User: The target is a bacterial acyl carrier protein.

Target sequence: MTDKTATDITKEIRAFLEENYLLSDDGSKLDENTSLLDEGIIDSTGVLELITFLEDEFGITVEDDEILPENLDSLAKITAYVERKSK

Starting binder: SRRSRRENRRRRRRIREVLIKLFNRMRKLIRRIRRAPEFDYETADELIGLFKFFGVERLRRIAREYGLEEEYEEIVREAIELVGEGEFYRRTQ

The predicted pose of the binder on its target:
Amino acid sequence: MTDKTATDITKEIRAFLEENYLLSDDGSKLDENTSLLDEGIIDSTGVLELITFLEDEFGITVEDDEILPENLDSLAKITAYVERKSK
Amino acid sequence: SRRSRRENRRRRRRIREVLIKLFNRMRKLIRRIRRAPEFDYETADELIGLFKFFGVERLRRIAREYGLEEEYEEIVREAIELVGEGEFYRRTQ
């Protein structure tokens, strides 16, 4: 259960988002509580891609009833979700 | 390159599968509302929440892109029948 920390999980998700959806190398960091959809950081296709990334990277299965903004719409929410799904 | 094109086709296939999973969830919610003896506000709120989270028009565009537009339009039509057209668009803006 405790092999990965929230910091490790957050770092991996942040790297994915910054590599695929953030623009420049201006040094800005994605705030963990920023709404990814409301701020236009990702679009709906991006949410679908994020789900495939989470399944592949963390070995979890995202069930249909878990595709929710409470689980997916910020770095902090995604991290907490992955922690709950990981053993 | 051919390797890059194969990887893109696999990625698109996986994204399409997740989209189908989402549409199946929406259909499950619709069926649950239809089968309820009284209007199931909690389930309707969850269905509307999904449309709001993804964006009705954004999801239409994605569905078209992945060859699932007909399935999506049926889901939208059924949602509108259940909650009312005005309420559907008011809550999903």
């Amino acid at each position: 259960m405790t092999d990965k920390t929230a910091t490790d999980i957050t770092k991996e998700i942040r790297a994915f988002l910054e590599e695929n959806y953030l623009l420049s190398d201006d040094g800005s960091k994605l705030d963990e509580n920023t709404s990814l959809l409301d701020e236009g950081i990702i679009d709906s296709t991006g949410v679908l891609e994020l789900i495939t990334f989470l399944e592949d990277e963390f070995g979890i299965t995202v069930e249909d009833d878990e595709i929710l903004p409470e689980n997916l719409d910020s770095l902090a929410k995604i991290t907490a979700y992955v922690e709950r799904k990981s053993k | 390159s051919r390797r890059s094109r194969r990887e893109n086709r696999r990625r698109r296939r996986r994204i399409r599968e997740v989209l189908i999973k989402l549409f199946n969830r929406m259909r499950k919610l619709i069926r649950r509302i239809r089968r309820a003896p009284e209007f199931d506000y909690e389930t309707a709120d969850e269905l509307i929440g999904l449309f709001k989270f993804f964006g009705v028009e954004r999801l239409r565009r994605i569905a078209r892109e992945y060859g699932l537009e007909e399935e999506y339009e049926e889901i939208v039509r059924e949602a509108i029948e259940l909650v009312g057209e005005g309420e559907f668009y008011r809550r999903t803006q």

Model: All structures and binding outcomes here are computational predictions, not experimental measurements.

User: What does V18I+I62F do to the starting binder?

Model: It ranks far lower. In the starting design, V18 on the binder's first helix rests against target L48 and I51, while I62 on its third helix meets target S44 and T45. The variant has no reliably placed complex, so its contacts are unknown. Both substitutions add bulk and might crowd the interface, but neither can be singled out. The starting design remains the template, the best so far, on which the next variant is built.

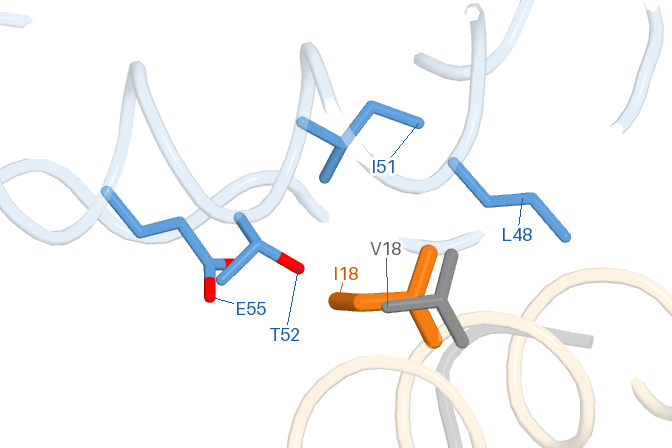
Binder substitution V18I, with the old side chain in gray, the new one in orange, and target L48, I51, T52 and E55 in blue. Throughout, dashed lines are the polar contacts of just the one model drawn; a bond that most other predictions lack is treated as absent in the text.

User: How about F53L+E65D?

Model: The calculation strongly disfavors it and yields no trustworthy binding geometry. Binder F53, on the second helix, covers a mostly nonpolar target patch formed by L37, V47, L68, P69, L72 and D73. Binder E65 makes no lasting contact. Leucine plausibly fills that patch less well than an aromatic ring, though the paired change leaves this an inference.

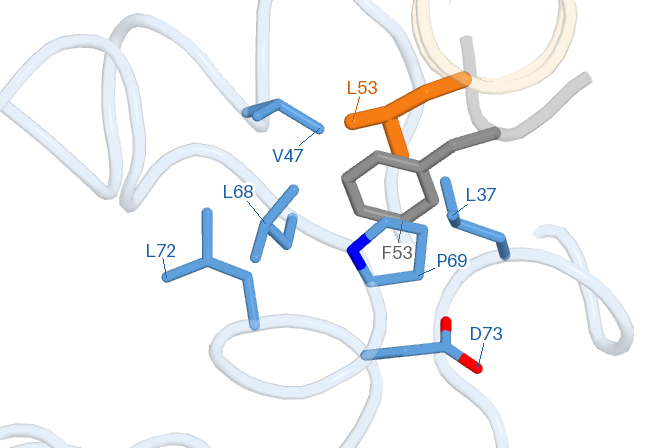
Binder F53L beside target L37, V47, L68, P69, L72 and D73.

User: And R14K+E65V?

Model: This is a much poorer predicted binder, again without a dependable pose. Binder R14 lies against target T52 and forms a salt bridge with D56. Lysine keeps the charge but has less reach and fewer hydrogen-bond donors. Valine at binder position 65 could also weaken the third helix, so the cause stays open.

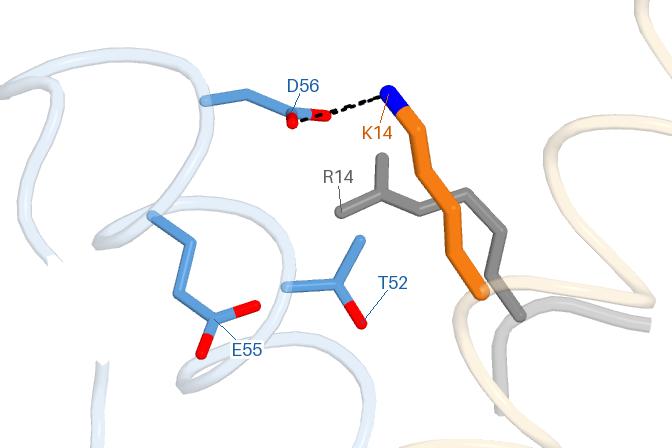
Binder R14K near target T52, E55 and D56.

User: What happens with F53W?

Model: It ranks far higher and becomes the template. Tryptophan keeps phenylalanine's contacts with target L37, V47, L68, P69, L72 and D73, reaches I67 as well, and donates a hydrogen bond to D73. The larger indole seems well suited to a broad hydrophobic patch with an acid at its edge. As the only substitution, it accounts for the predicted gain.

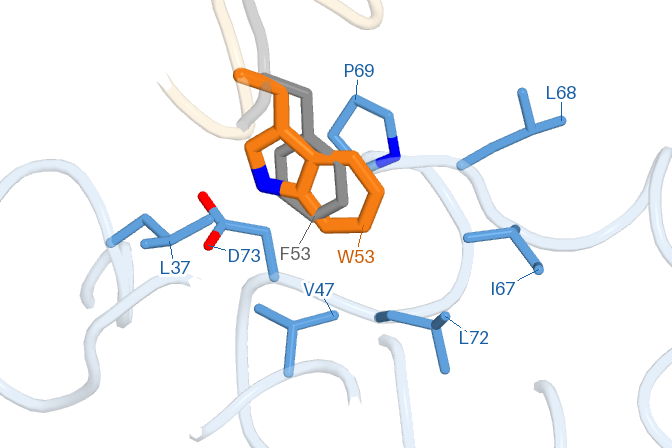
Binder F53W with target L37, V47, I67, L68, P69, L72 and D73.

User: What about V18A+E70R?

Model: The ranking is essentially unchanged, and the template stays. Binder A18 still touches target L48 but no longer reaches I51. Position 70, on the binder's fourth helix, has no persistent target contact with either charge. Elsewhere, binder K28 settles against target D64. The I51 contact looks dispensable, unless the substitutions offset each other.

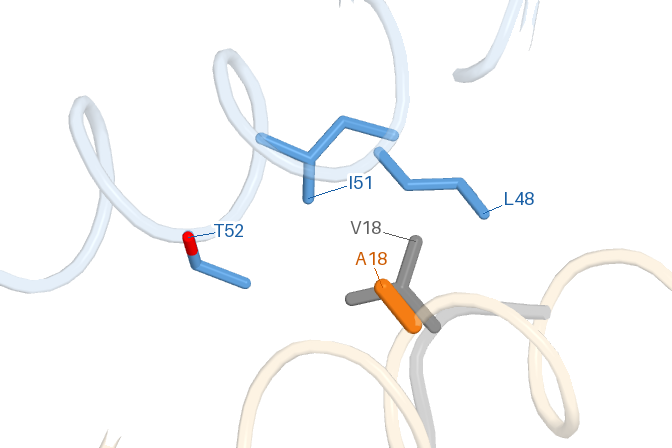
Binder V18A next to target L48, I51 and T52.

User: How does V18L+R25M fare?

Model: It ranks far worse. Binder L18 meets target L48 and I51 just as valine does, and M25 adds target I67 and L68 to arginine's contacts with D64 and D65. However, binder K21, which lies between them along the helix, loses its salt bridge to target E55 and its contact with I67. One of the new side chains may shift the helix, at a cost the extra nonpolar contacts do not repay.

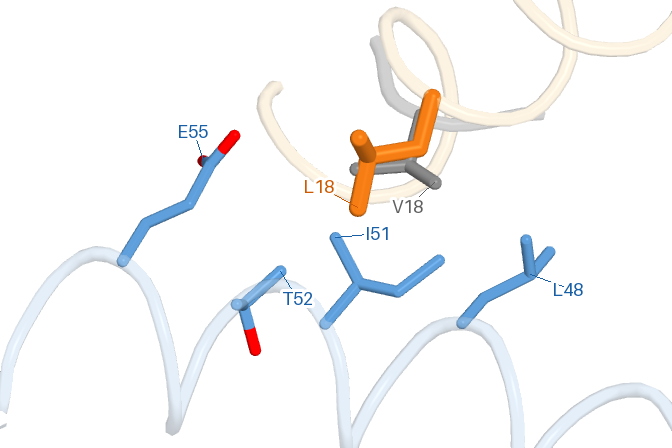
Binder V18L alongside target L48, I51, T52 and E55.

User: What is the effect of L19D?

Model: It is expected to hurt binding badly. Binder position 19 touches target L48 before and after, but now puts a carboxylate against a hydrocarbon side chain. Shedding water from that charge is probably costly, especially on an acidic target. Binder I62 gains contact with L48, while W53 loses its hydrogen bond to target D73.

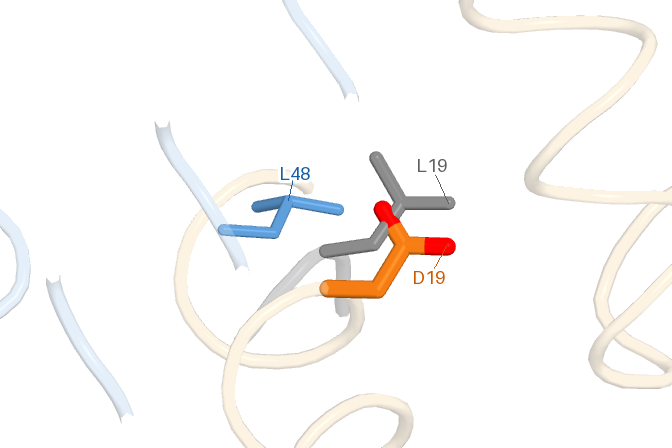
Binder L19D and target L48.

User: And R25N+G55S?

Model: The calculation rates it about level with the template, so it is not kept. Binder N25 lies against target D64 and D65 as arginine does, and loop position 55 of the binder stays clear of the target. Binder K21 loses touch with target I67. Despite the acidic neighbors, position 25 does not appear to need a positive charge.

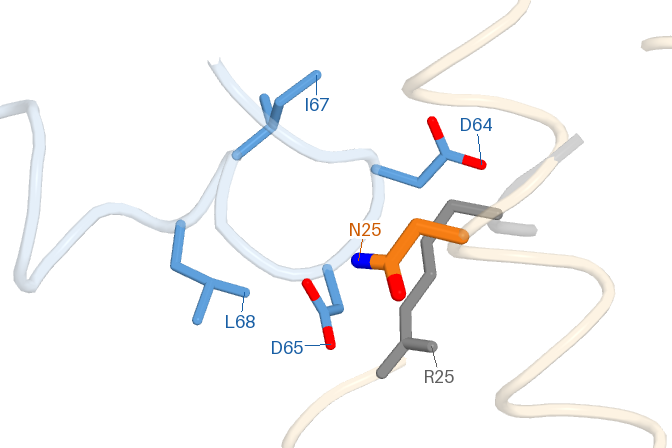
Binder R25N near target D64, D65, I67 and L68.

User: What does V18A do by itself?

Model: It ranks about the same, and the template is retained. Alanine again keeps target L48 and gives up I51, and binder K28 again moves against target D64, so a small residue is tolerated without help from E70R. Binder W53 also loses its contact and hydrogen bond with target D73. This suggests that tryptophan's advantage owes more to its broad ring than to that bond.

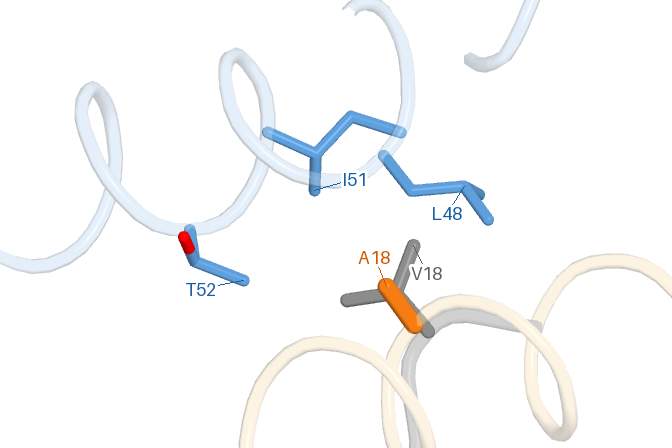
Binder V18A with target L48, I51 and T52.

User: What comes of V18P+W53F?

Model: A far poorer predicted binder. Binder P18 still meets target L48 and I51, but F53 holds only L37, V47 and P69, losing I67, L68, L72 and D73. On the binder's first helix, R14 loses a salt bridge to target E55, and K21 pulls away from D64 and I67. Undoing F53W could explain the drop alone, although a mid-helix proline may add distortion.

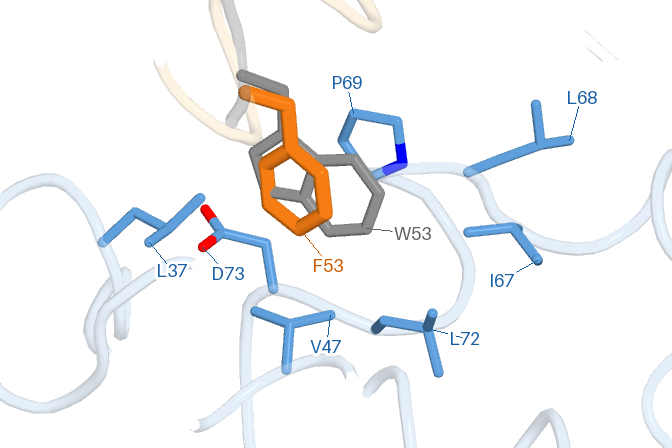
Binder W53F beside target L37, V47, I67, L68, P69, L72 and D73.

User: How about R11L?

Model: It ranks lower. In the template, R11 on the binder's first helix forms a salt bridge with target E49. Leucine still touches E49 but cannot pair with its charge, which likely explains the loss.

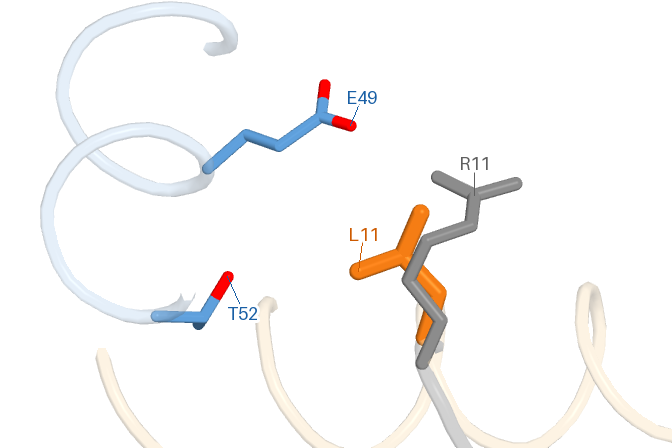
Binder R11L near target E49 and T52.

User: What does I15M+E46Q give?

Model: No real change in rank, so the template stands. Binder M15 takes over isoleucine's contacts with target L48 and E49. Binder E46 only grazes target L68, and glutamine makes no stable contact. Binder I62 gains L48 as L19 loses it, K28 leans on target D64, and the hydrogen bond from W53 to target D73 disappears. The interface seems able to adjust around another nonpolar residue at position 15.

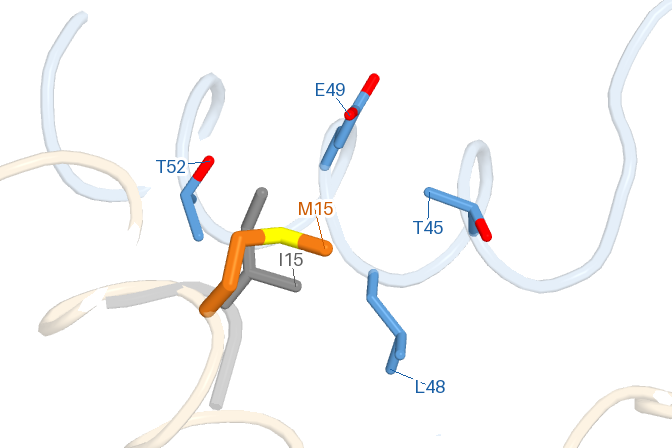
Binder I15M with target T45, L48, E49 and T52.

User: And L22K?

Model: It is heavily disfavored by the calculation. Binder L22 only brushes target I67, and the lysine variant has no credible pose to inspect. So slight a contact does not explain so large a drop. The leucine may support the binder's own fold, or a charge may fit poorly beside I67.

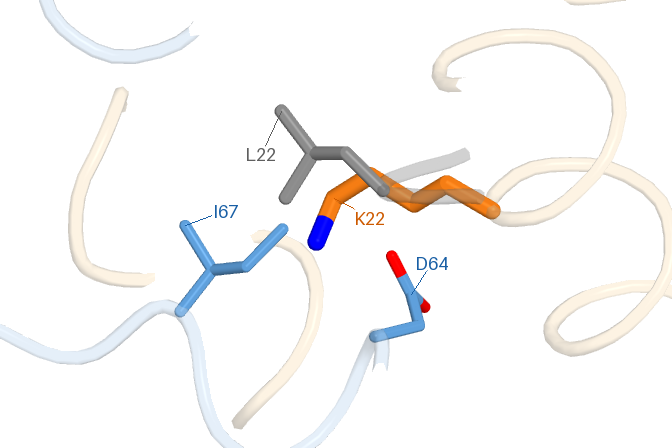
Binder L22K near target D64 and I67.

User: What about R25L?

Model: It is predicted to bind about as well as the template and is not adopted. Binder L25 keeps the contacts with target D64 and D65, while K21 loses target I67, as it does with R25N. Since position 25 accepts both polar and nonpolar residues, V18L becomes the likelier problem in V18L+R25M, though neither is tested alone.

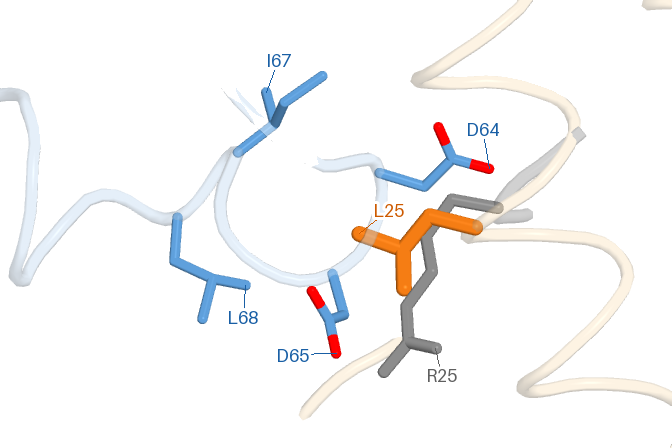
Binder R25L beside target D64, D65, I67 and L68.

User: How does R25Q+W53F compare?

Model: It ranks far below the template. Binder Q25 stays against target D64 and D65. F53 keeps target L37, V47, P69, L72 and D73, but loses I67, L68 and the hydrogen bond. Binder L22 picks up target I67 as K21 lets go. Given the tolerance at position 25, losing tryptophan is the probable cause.

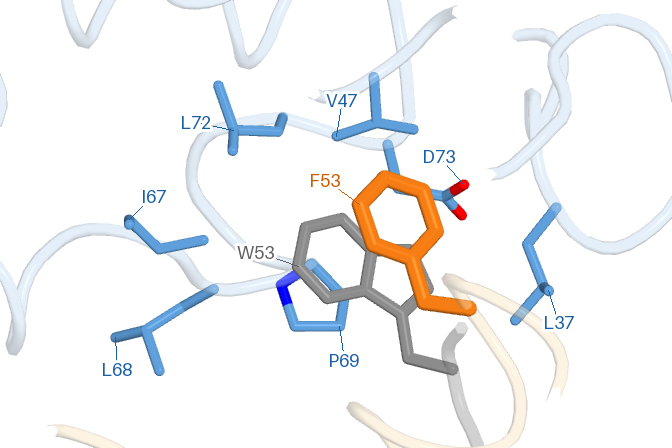
Binder W53F with target L37, V47, I67, L68, P69, L72 and D73.

User: What happens with F54L+R58D?

Model: The calculation favors it, and it becomes the template, with W53 retained. Binder L54 keeps target S44 and V47 but gives up phenylalanine's contact with I67 and its backbone hydrogen bond to S44. On the binder's third helix, R58 hydrogen-bonds to S44, whereas D58 scarcely reaches it. Meanwhile binder L22 settles onto target I67, and binder R61 forms a salt bridge with target D43. These new contacts may outweigh the losses, but neither substitution can be credited separately.

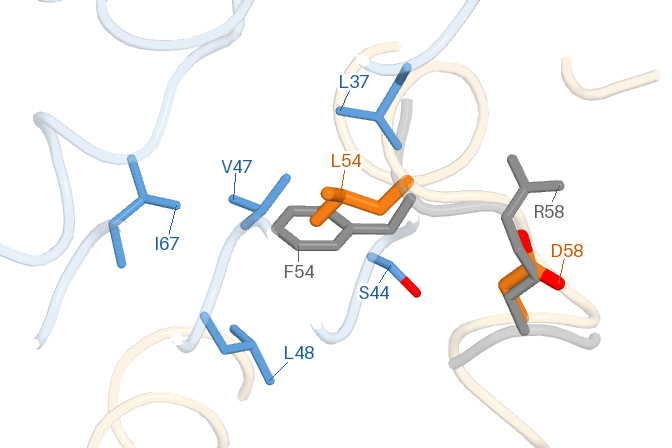
Binder F54L+R58D in a close-up with target L37, S44, V47, L48 and I67.

User: And R25Q on this template?

Model: It makes little difference to the ranking and is not carried forward. Binder Q25 touches target D64 and D65 as arginine does, and K21 again loses target I67 at no evident cost. This supports the reading that W53F causes the drop in R25Q+W53F, although the templates differ.

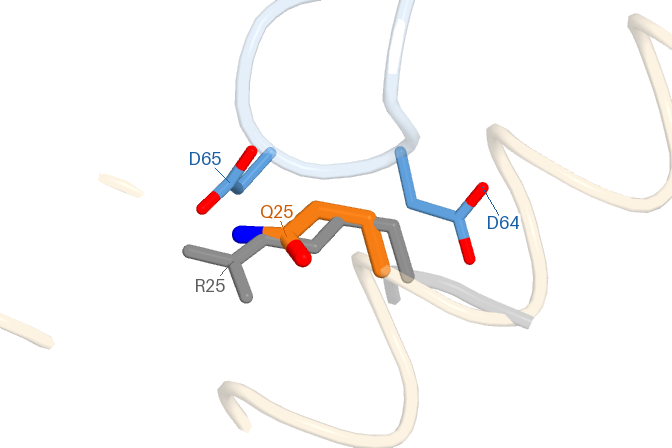
Binder R25Q next to target D64 and D65.

User: Which design ranks highest overall?

Model: The one carrying F53W+F54L+R58D, which is a far better predicted binder than the start and has a confidently modelled interface.

Its sequence is: SRRSRRENRRRRRRIREVLIKLFNRMRKLIRRIRRAPEFDYETADELIGLFKWLGVEDLRRIAREYGLEEEYEEIVREAIELVGEGEFYRRTQ

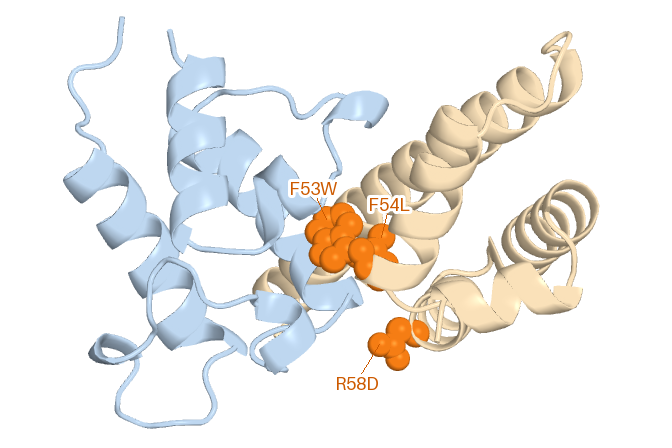
The whole final complex, with the target in pale blue, the binder in pale orange, and side chains that differ from the start as orange spheres.

User: What does this target want from a binder?

Model: The predictions favor a nonpolar center bordered by positive charges. The clearest preference is tryptophan at binder position 53, spread over target L37, V47 and I67 through P69, and reaching L72 and D73. Beside it, L54 is favored together with D58, and binder I62 covers target S44 and T45.

On the binder's first helix, the calculations support nonpolar residues at 15 and 19 against target L48, a small one such as valine or alanine at 18, and leucine at 22 by target I67. Around these, binder R11 pairs with target E49, R14 with E55 and D56, K21 with E55, K28 with D64, and R61 with D43. Only R11 is probed alone among these salt bridges. Binder position 25 is permissive, accepting arginine, asparagine, glutamine or leucine.

The predictions argue against a smaller side chain at binder position 53, aspartate at 19, lysine at 22, and trading R11's charge for leucine. Bulkier residues or proline at 18, lysine at 14 and phenylalanine at 62 also call for caution, though each is disfavored only in combination with another substitution.